# Substitutions in a nanobody against a bacterial EthD domain-containing protein

Target, a bacterial EthD domain-containing protein: MIKLTFCLRRLPHLTREEFQTYWRETHAPLVAKHAEVLGILRYVQNHTAYDEMNAGMQASRGGPPSYDGVAELWFESEEAMAANTSEAAAKAGRELLEDEKKFIDLANSPLWFGDEFEVVK

Starting nanobody, numbered sequentially: ELQLVESGGGLVQAGGSLTVSCAASGFTLSIYSMGWSRQAPGKERELVAAIIDDDDTNYADTVKGRFTISRDNAKNTLYLQMNSLKPEDTAMYYCALLVWALDAPAGYWGQGTQVTVSG

Co-folded model of the target and the binder:
């Protein structure tokens, strides 16, 4: 399996709560609706919380602010994704991208495919 | 059957211009996000241009201002106009279907078209 990691920053006019509520209650059902046609085997939303703990970890490392959440999506393989060229998949993908524009600062929200290496089960 | 056939590559002098094209069959090109990728010998594939929606195009920094992606929906054909070519642009060029949900290259079809920039 291959994994998409999507680190999300909210649009500047949204509070984190507004962003996370939209993501959980509006965007997530839309992803679930299209999961089969898009070949999504698993979808997990990691909603940033525990801000005092996060601030401590940031301070000890001199690091950047946390993202507002991380989306994780699993797909069968690169080959299966390349073969998923139906009009239904293309339209579903466009619908999801248009919805992302409503709450995600896409220019500052990196995403990538990677392979998991399990170190501790 | 979905097919993409790249053409128009060749040998060109540095500073010159070239247009490569990609004929699509078995699907309607305008429904999809499309792109051009290139691979030089010994290097990883690089997406150099993308057309996401009719007015939404993106370019790699290495080609920005020199390359223009476009499409002719009546001919079901994607184009890459390459100007001010450099020896570093020497590569095999592939038409790419972008997975719309993720806006990532989903695959490459055909053999590609070789662009060689001399001088």
């Amino acid at each position: 399996m291959i994994k998409l990691t999507f680190c999300l920053r909210r649009l500047p006019h949204l509070t984190r709560e507004e962003f996370q509520t939209y993501w959980r209650e509006t965007h997530a059902p839309l992803v679930a609706k299209h999961a089969e046609v898009l070949g999504i085997l698993r979808y997990v939303q990691n909603h940033t919380a525990y801000d005092e703990m996060n601030a401590g970890m940031q301070a000890s490392r001199g690091g950047p602010p946390s993202y507002d959440g991380v989306a994780e999506l699993w797909f069968e393989s690169e080959e299966a994704m390349a073969a998923n060229t139906s009009e239904a998949a293309a339209k579903a993908g466009r619908e999801l991208l248009e919805d992302e524009k409503k709450f995600i600062d896409l220019a500052n929200s990196p995403l990538w495919f990677g392979d998991e290496f399990e170190v501790v089960k | 059957e979905l097919q993409l056939v790249e053409s128009g590559g060749g040998l060109v002098q540095a500073g010159g211009s070239l247009t490569v094209s990609c004929a699509a069959s078995g699907f309607t090109l305008s429904i999809y996000s499309m792109g051009w990728s290139r691979q030089a010998p010994g290097k990883e594939r690089e997406l150099v241009a993308a057309i996401i929606d009719d007015d939404d195009t993106n370019y790699a920094d290495t080609v920005k201002g020199r390359f223009t992606i476009s499409r002719d929906n009546a001919k079901n054909t994607l184009y890459l106009q390459m100007n001010s070519l450099k020896p570093e642009d020497t590569a095999m060029y592939y038409c790419a279907l972008l997975v719309w949900a993720l806006d990532a290259p989903a695959g490459y079809w055909g053999q590609g078209t070789q662009v060689t920039v001399s001088g």

All structures and outcomes here come from computation, with effects judged from interface scores and not measured by experiment.

## Glutamine in place of Tyr32

Problem: The starting nanobody is the first template, the design to beat. How does it fare with glutamine in place of Tyr32 in CDR1?

Solution: The design scores below the template. Tyr32 hydrogen-bonds to the backbone of target Thr85 and Glu87 and rests against Thr85 and Ala90. Glutamine can form hydrogen bonds too, yet no reliable binding arrangement emerges, suggesting that the ring's shape or reach matters.

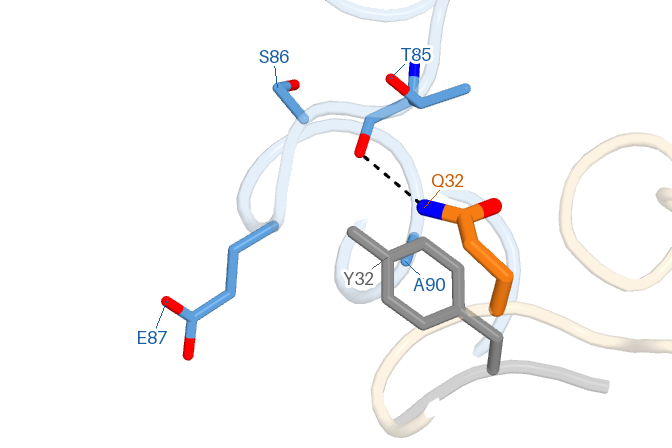
Glutamine (orange) in place of Tyr32 (gray), with target Thr85, Ser86, Glu87 and Ala90 (blue). Throughout, dashed lines are the polar contacts of just the one model drawn; the text follows the consensus of the predictions, so the two can differ.

## Tyrosine in place of Ser30

Problem: What does a bulky tyrosine in place of Ser30 do in CDR1?

Solution: It scores about level with the template, which stays. Ser30 only grazes target Arg94, while Tyr30 hydrogen-bonds to it through the binder's backbone. That bond needs no ring, which may be why the bulk adds nothing.

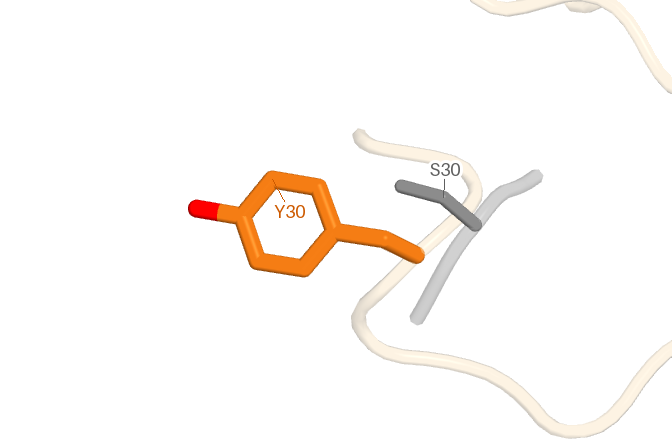
Tyrosine in place of Ser30, with no target residue near enough to draw.

## Serine in place of Tyr32, isoleucine in place of Ala101

Problem: What follows from pairing serine in place of Tyr32 in CDR1 with isoleucine in place of Ala101 in CDR3?

Solution: By the model, this design is far less likely to bind. Serine is probably too short to reproduce tyrosine's contacts, and Ala101 has no steady contact to lose. The new complex is too uncertain to interpret, and the blame cannot be divided between the substitutions.

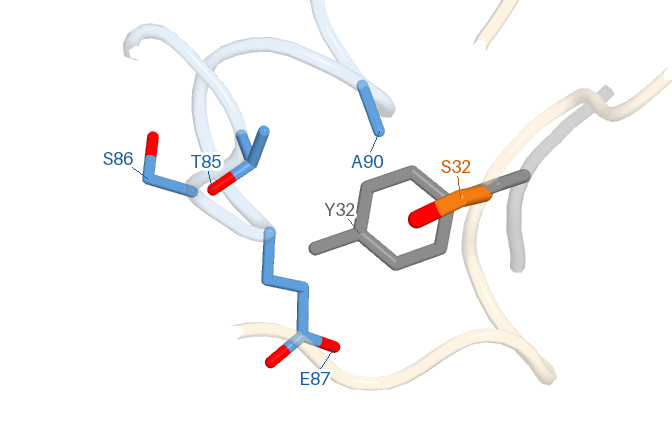
Serine in place of Tyr32, with target Thr85, Ser86, Glu87 and Ala90.

## Alanine in place of Tyr32

Problem: How does the binder respond to alanine in place of Tyr32?

Solution: Its score falls below the template's. A methyl group offers neither tyrosine's hydroxyl nor its broad packing face, which plausibly explains why the model cannot place the nanobody with confidence.

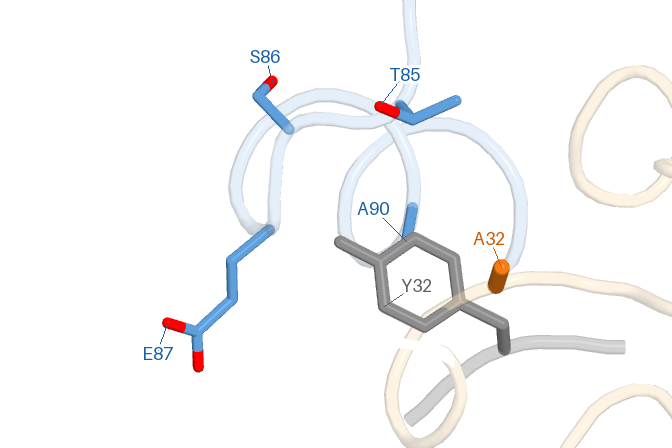
Alanine in place of Tyr32, beside target Thr85, Glu87 and Ala90.

## Arginine in place of Tyr32

Problem: What about a long, positively charged arginine in place of the binder's Tyr32?

Solution: The model rates binding less likely and finds no dependable fit. Arginine has length and hydrogen-bond donors, but these apparently cannot stand in for an aromatic ring against target Thr85 and Ala90.

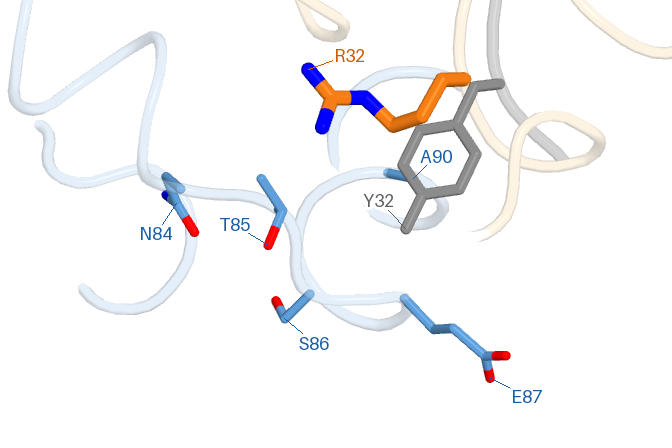
Arginine in place of Tyr32, with target Asn84, Thr85, Glu87 and Ala90.

## Threonine in place of Ser30

Problem: Does threonine in place of Ser30, in CDR1, change the prediction?

Solution: The score is essentially unchanged, and serine stays. Threonine keeps a hydroxyl and adds a methyl group, but makes no lasting contact. Serine's faint touch on target Arg94 therefore seems to count for little.

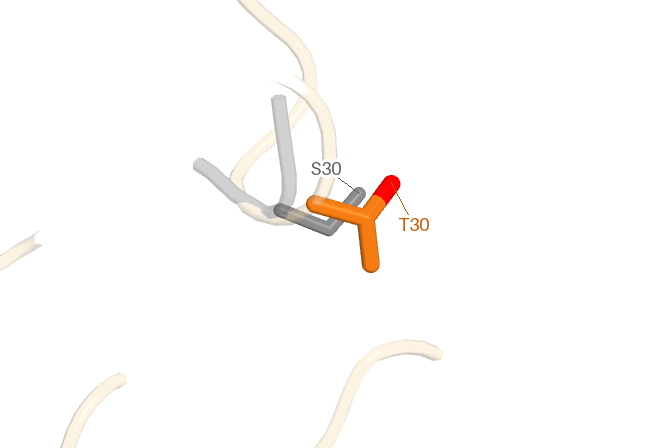
Threonine in place of Ser30, with no target residue within drawing range.

## Proline in place of Tyr32

Problem: How does CDR1 take proline in place of Tyr32?

Solution: The design ranks below the template. Proline removes the side chain that bonds to the backbone of target Thr85 and Glu87, and no trustworthy arrangement results. It may also bend the loop, but the missing tyrosine is the simpler inference, since every replacement shares it.

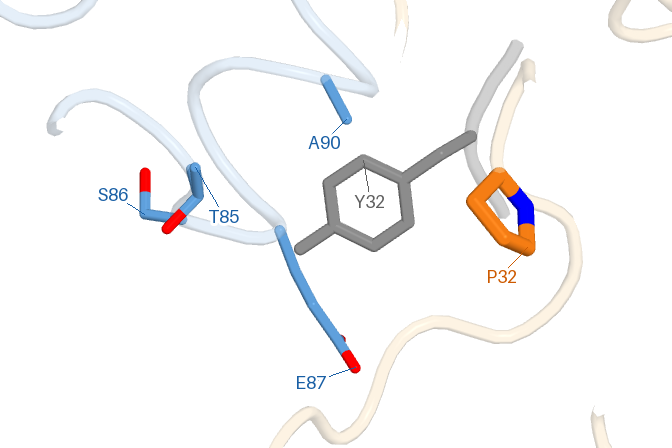
Proline in place of Tyr32, laid onto the earlier design's pose, with target Thr85, Glu87 and Ala90.

## Arginine in place of Asp53

Problem: Arginine in place of Asp53 reverses a charge in CDR2. What is the effect?

Solution: Binding becomes far less likely, by the model. Asp53 lightly touches target Arg94, so the substitution probably trades attraction for repulsion between arginines. The new complex is too poorly defined to confirm this.

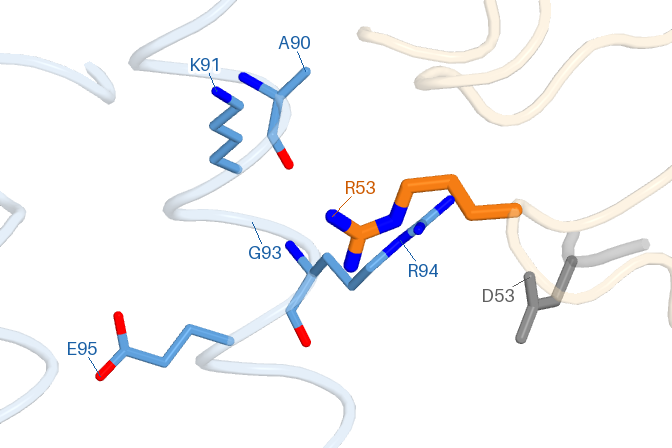
Arginine in place of Asp53, laid onto the earlier design's pose, with target Lys91, Arg94 and Glu95.

## Tyrosine in place of Gly107

Problem: What comes of tyrosine in place of Gly107 in CDR3?

Solution: Design and template score about alike, so the starting sequence remains the template. Glycine just brushes target Ala82, whereas tyrosine packs against it. Leaning on so small a side chain may bury too little surface to matter.

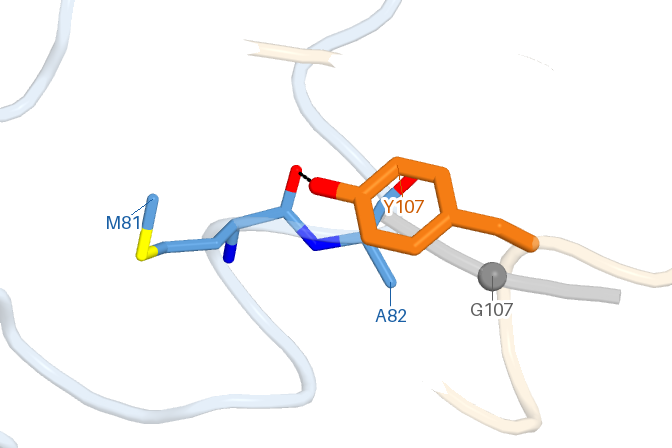
Tyrosine in place of Gly107, with target Met81 and Ala82.

## Proline in place of Ala101

Problem: How does CDR3 take proline in place of Ala101?

Solution: This design scores above the template and replaces it. Where alanine has no steady contact, proline nestles against target Leu4, Phe75, Met81 and Phe113. Its compact nonpolar ring appears to suit this hydrophobic pocket, and its restricted backbone may steady the loop.

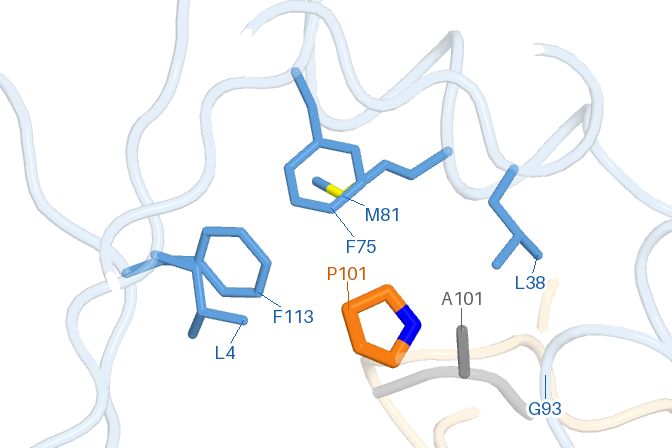
Proline in place of Ala101, with target Leu4, Phe75, Met81 and Phe113.

## Isoleucine in place of Ser33, leucine in place of Val99

Problem: With Pro101 carried forward, what do isoleucine in place of Ser33 in CDR1 and leucine in place of Val99 in CDR3 do together?

Solution: The design is more likely to bind, by the model, and becomes the template. Ile33 packs against target Arg94, which serine hardly reaches. Val99 skims target Met81, Ala82, Asn84 and Thr85, while Leu99 settles onto Ala82.

Elsewhere, binder Trp100 gains packing with target Leu73 and a hydrogen bond to target Glu100. Binder Ala106 gains packing with target Ala82, and binder Tyr32 loses it with target Ser86. The larger nonpolar side chains may fill gaps, but neither can be credited alone.

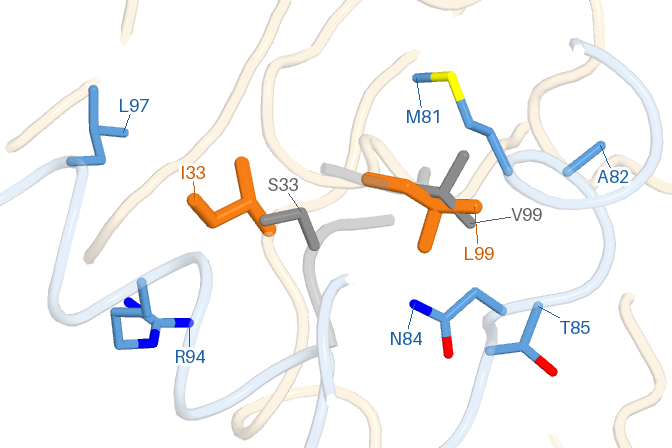
Leucine in place of Val99 and isoleucine in place of Ser33, with target Met81, Ala82, Thr85 and Arg94.

## Tryptophan in place of Ile52

Problem: What happens with a larger hydrophobic residue in CDR2, tryptophan in place of Ile52?

Solution: The score drops far below the template's. Ile52 lies against target Leu97, and its backbone hydrogen-bonds to target Arg94. Tryptophan spreads over target Leu97, Glu98 and Lys101 but loses that bond.

Binder Asp53 gains packing and a salt bridge with Arg94, yet binder Asp54 comes close to the like-charged Glu98. In CDR1, Ser30 and Tyr32 lose hydrogen bonds to target Arg94 and Glu87, respectively, and Ile31 leaves target Lys91. The big ring seems to buy its contacts by displacing both loops.

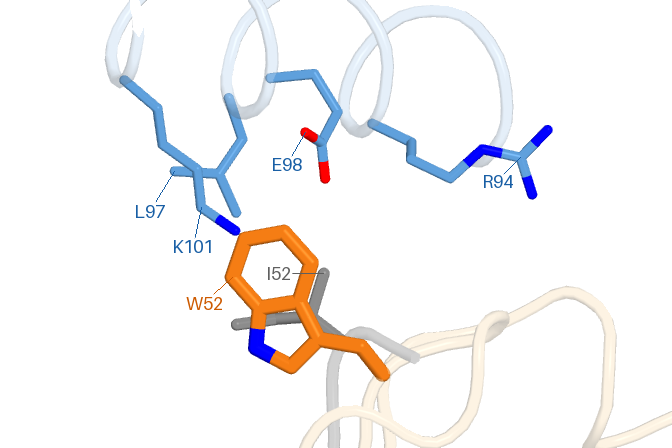
Tryptophan in place of Ile52, with target Arg94, Leu97, Glu98 and Lys101.

## Aspartate in place of Leu102

Problem: How does a negative charge in CDR3, aspartate in place of Leu102, compare?

Solution: The model makes this design far less likely to bind. Leu102 has no steady contact in the current template, and aspartate merely grazes target Leu111. Farther off, binder Ile31 loses its contacts with target Lys91 and Arg94, and binder Tyr32 its hydrogen bond to target Glu87. Local contacts do not explain so large a drop, though a charge near the hydrophobic pocket may unsettle the fit.

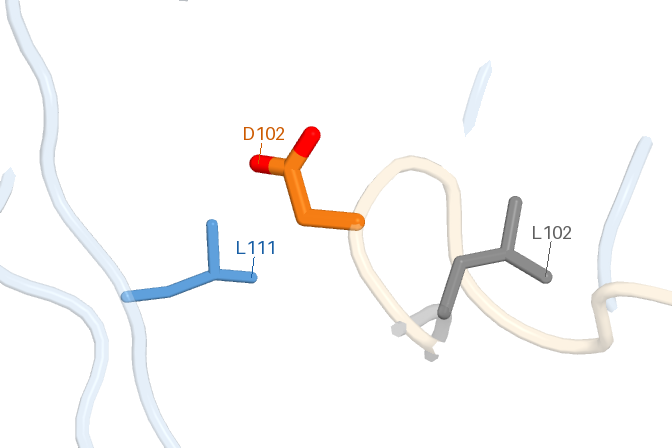
Aspartate in place of Leu102, with the old binder laid onto the new pose beside target Leu111.

## Phenylalanine in place of Ala106

Problem: What happens with an aromatic ring in CDR3, phenylalanine in place of Ala106?

Solution: It scores above the template and is carried forward. Alanine packs against target Ala82, whereas phenylalanine only brushes target Glu78 and Ala82. Binder Leu99 gains packing with target Thr85, and binder Trp100 loses its hydrogen bond to target Glu100. These contacts do not clearly explain the gain, which may reflect how the loop sits.

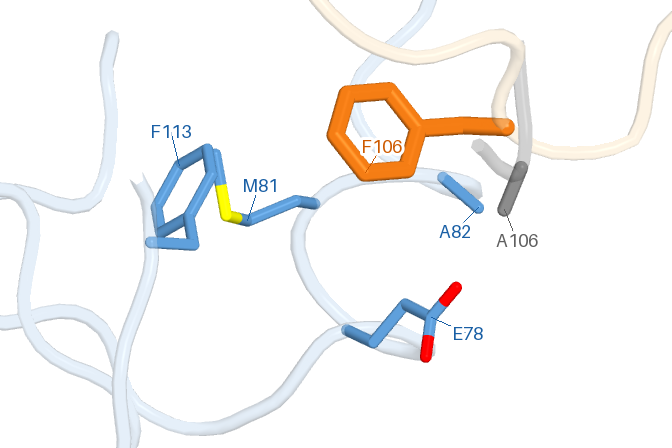
Phenylalanine in place of Ala106, with target Glu78, Met81, Ala82 and Phe113.

## Leucine in place of Trp100

Problem: Leucine in place of Trp100 puts a smaller hydrophobic residue in CDR3. How does it fare?

Solution: The design lands far below the template. Tryptophan fits among target Leu38, Ile40, Leu73, Phe75, Gly93 and Leu96. Leucine keeps only Gly93, and binder Pro101 also loses its packing with target Met81. The pocket apparently needs size and shape as well as nonpolar character.

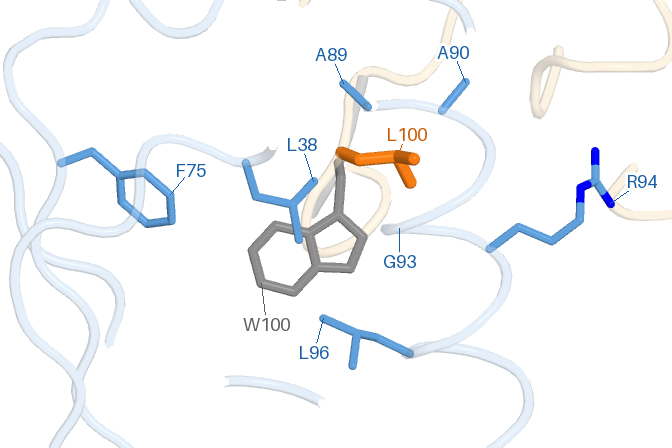
Leucine in place of Trp100, with target Leu38, Phe75, Gly93 and Leu96.

## Asparagine in place of Asp103

Problem: Asparagine in place of Asp103 removes a charge from CDR3. What is the effect?

Solution: Binding is about as likely as before, by the model, and the template stays. A glancing contact with target Leu111 gives way to one with target Phe113. Binder Tyr32 and Pro101 lose packing with target Thr85 and Met81, respectively, at no evident cost. This peripheral charge seems to matter little.

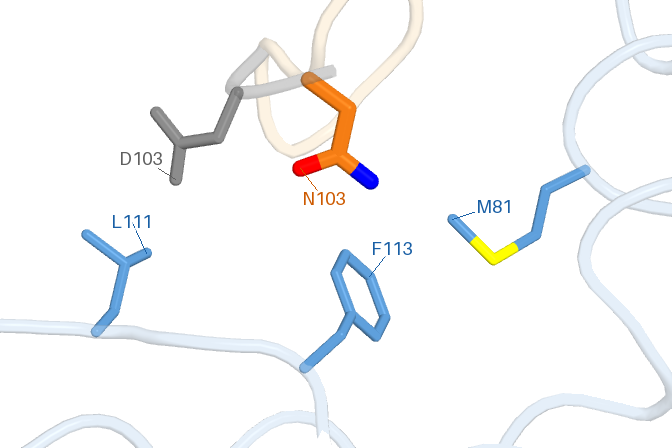
Asparagine in place of Asp103, with target Met81, Leu111 and Phe113.

## The resulting design and what the target wants

Best design overall: ELQLVESGGGLVQAGGSLTVSCAASGFTLSIYIMGWSRQAPGKERELVAAIIDDDDTNYADTVKGRFTISRDNAKNTLYLQMNSLKPEDTAMYYCALLLWPLDAPFGYWGQGTQVTVSG

It carries Ile33, Leu99, Pro101 and Phe106 and scores far above the start. Its interface is predicted with moderate confidence.

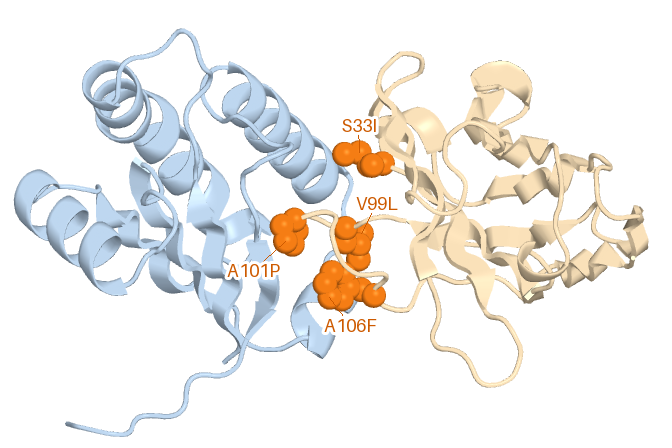
The whole final complex, with the target pale blue, the binder pale orange and side chains that differ from the start as orange spheres.

The predictions favor a hydrophobic CDR3 that fills the pocket between the target's helices and strands, with a large tryptophan at binder position 100 and a compact proline at 101. They also favor Leu99 and Ile33, tested only as a pair, and Phe106, whose role is unclear.

In CDR1, they favor tyrosine at 32, which combines packing with hydrogen bonding to the target's backbone at Thr85. The backbones of binder Ser30, Ile31 and Ile52 hold target Arg94, and binder Asp56 forms a salt bridge with target Lys101, though it also lies near the like-charged target Glu98.

The substitutions tried at binder positions 30, 103 and 107 make little predicted difference. By the model, the changes to avoid in the binder are replacing Tyr32, shrinking Trp100, crowding position 52 with a large ring, and putting a positive charge at 53 or a negative one at 102.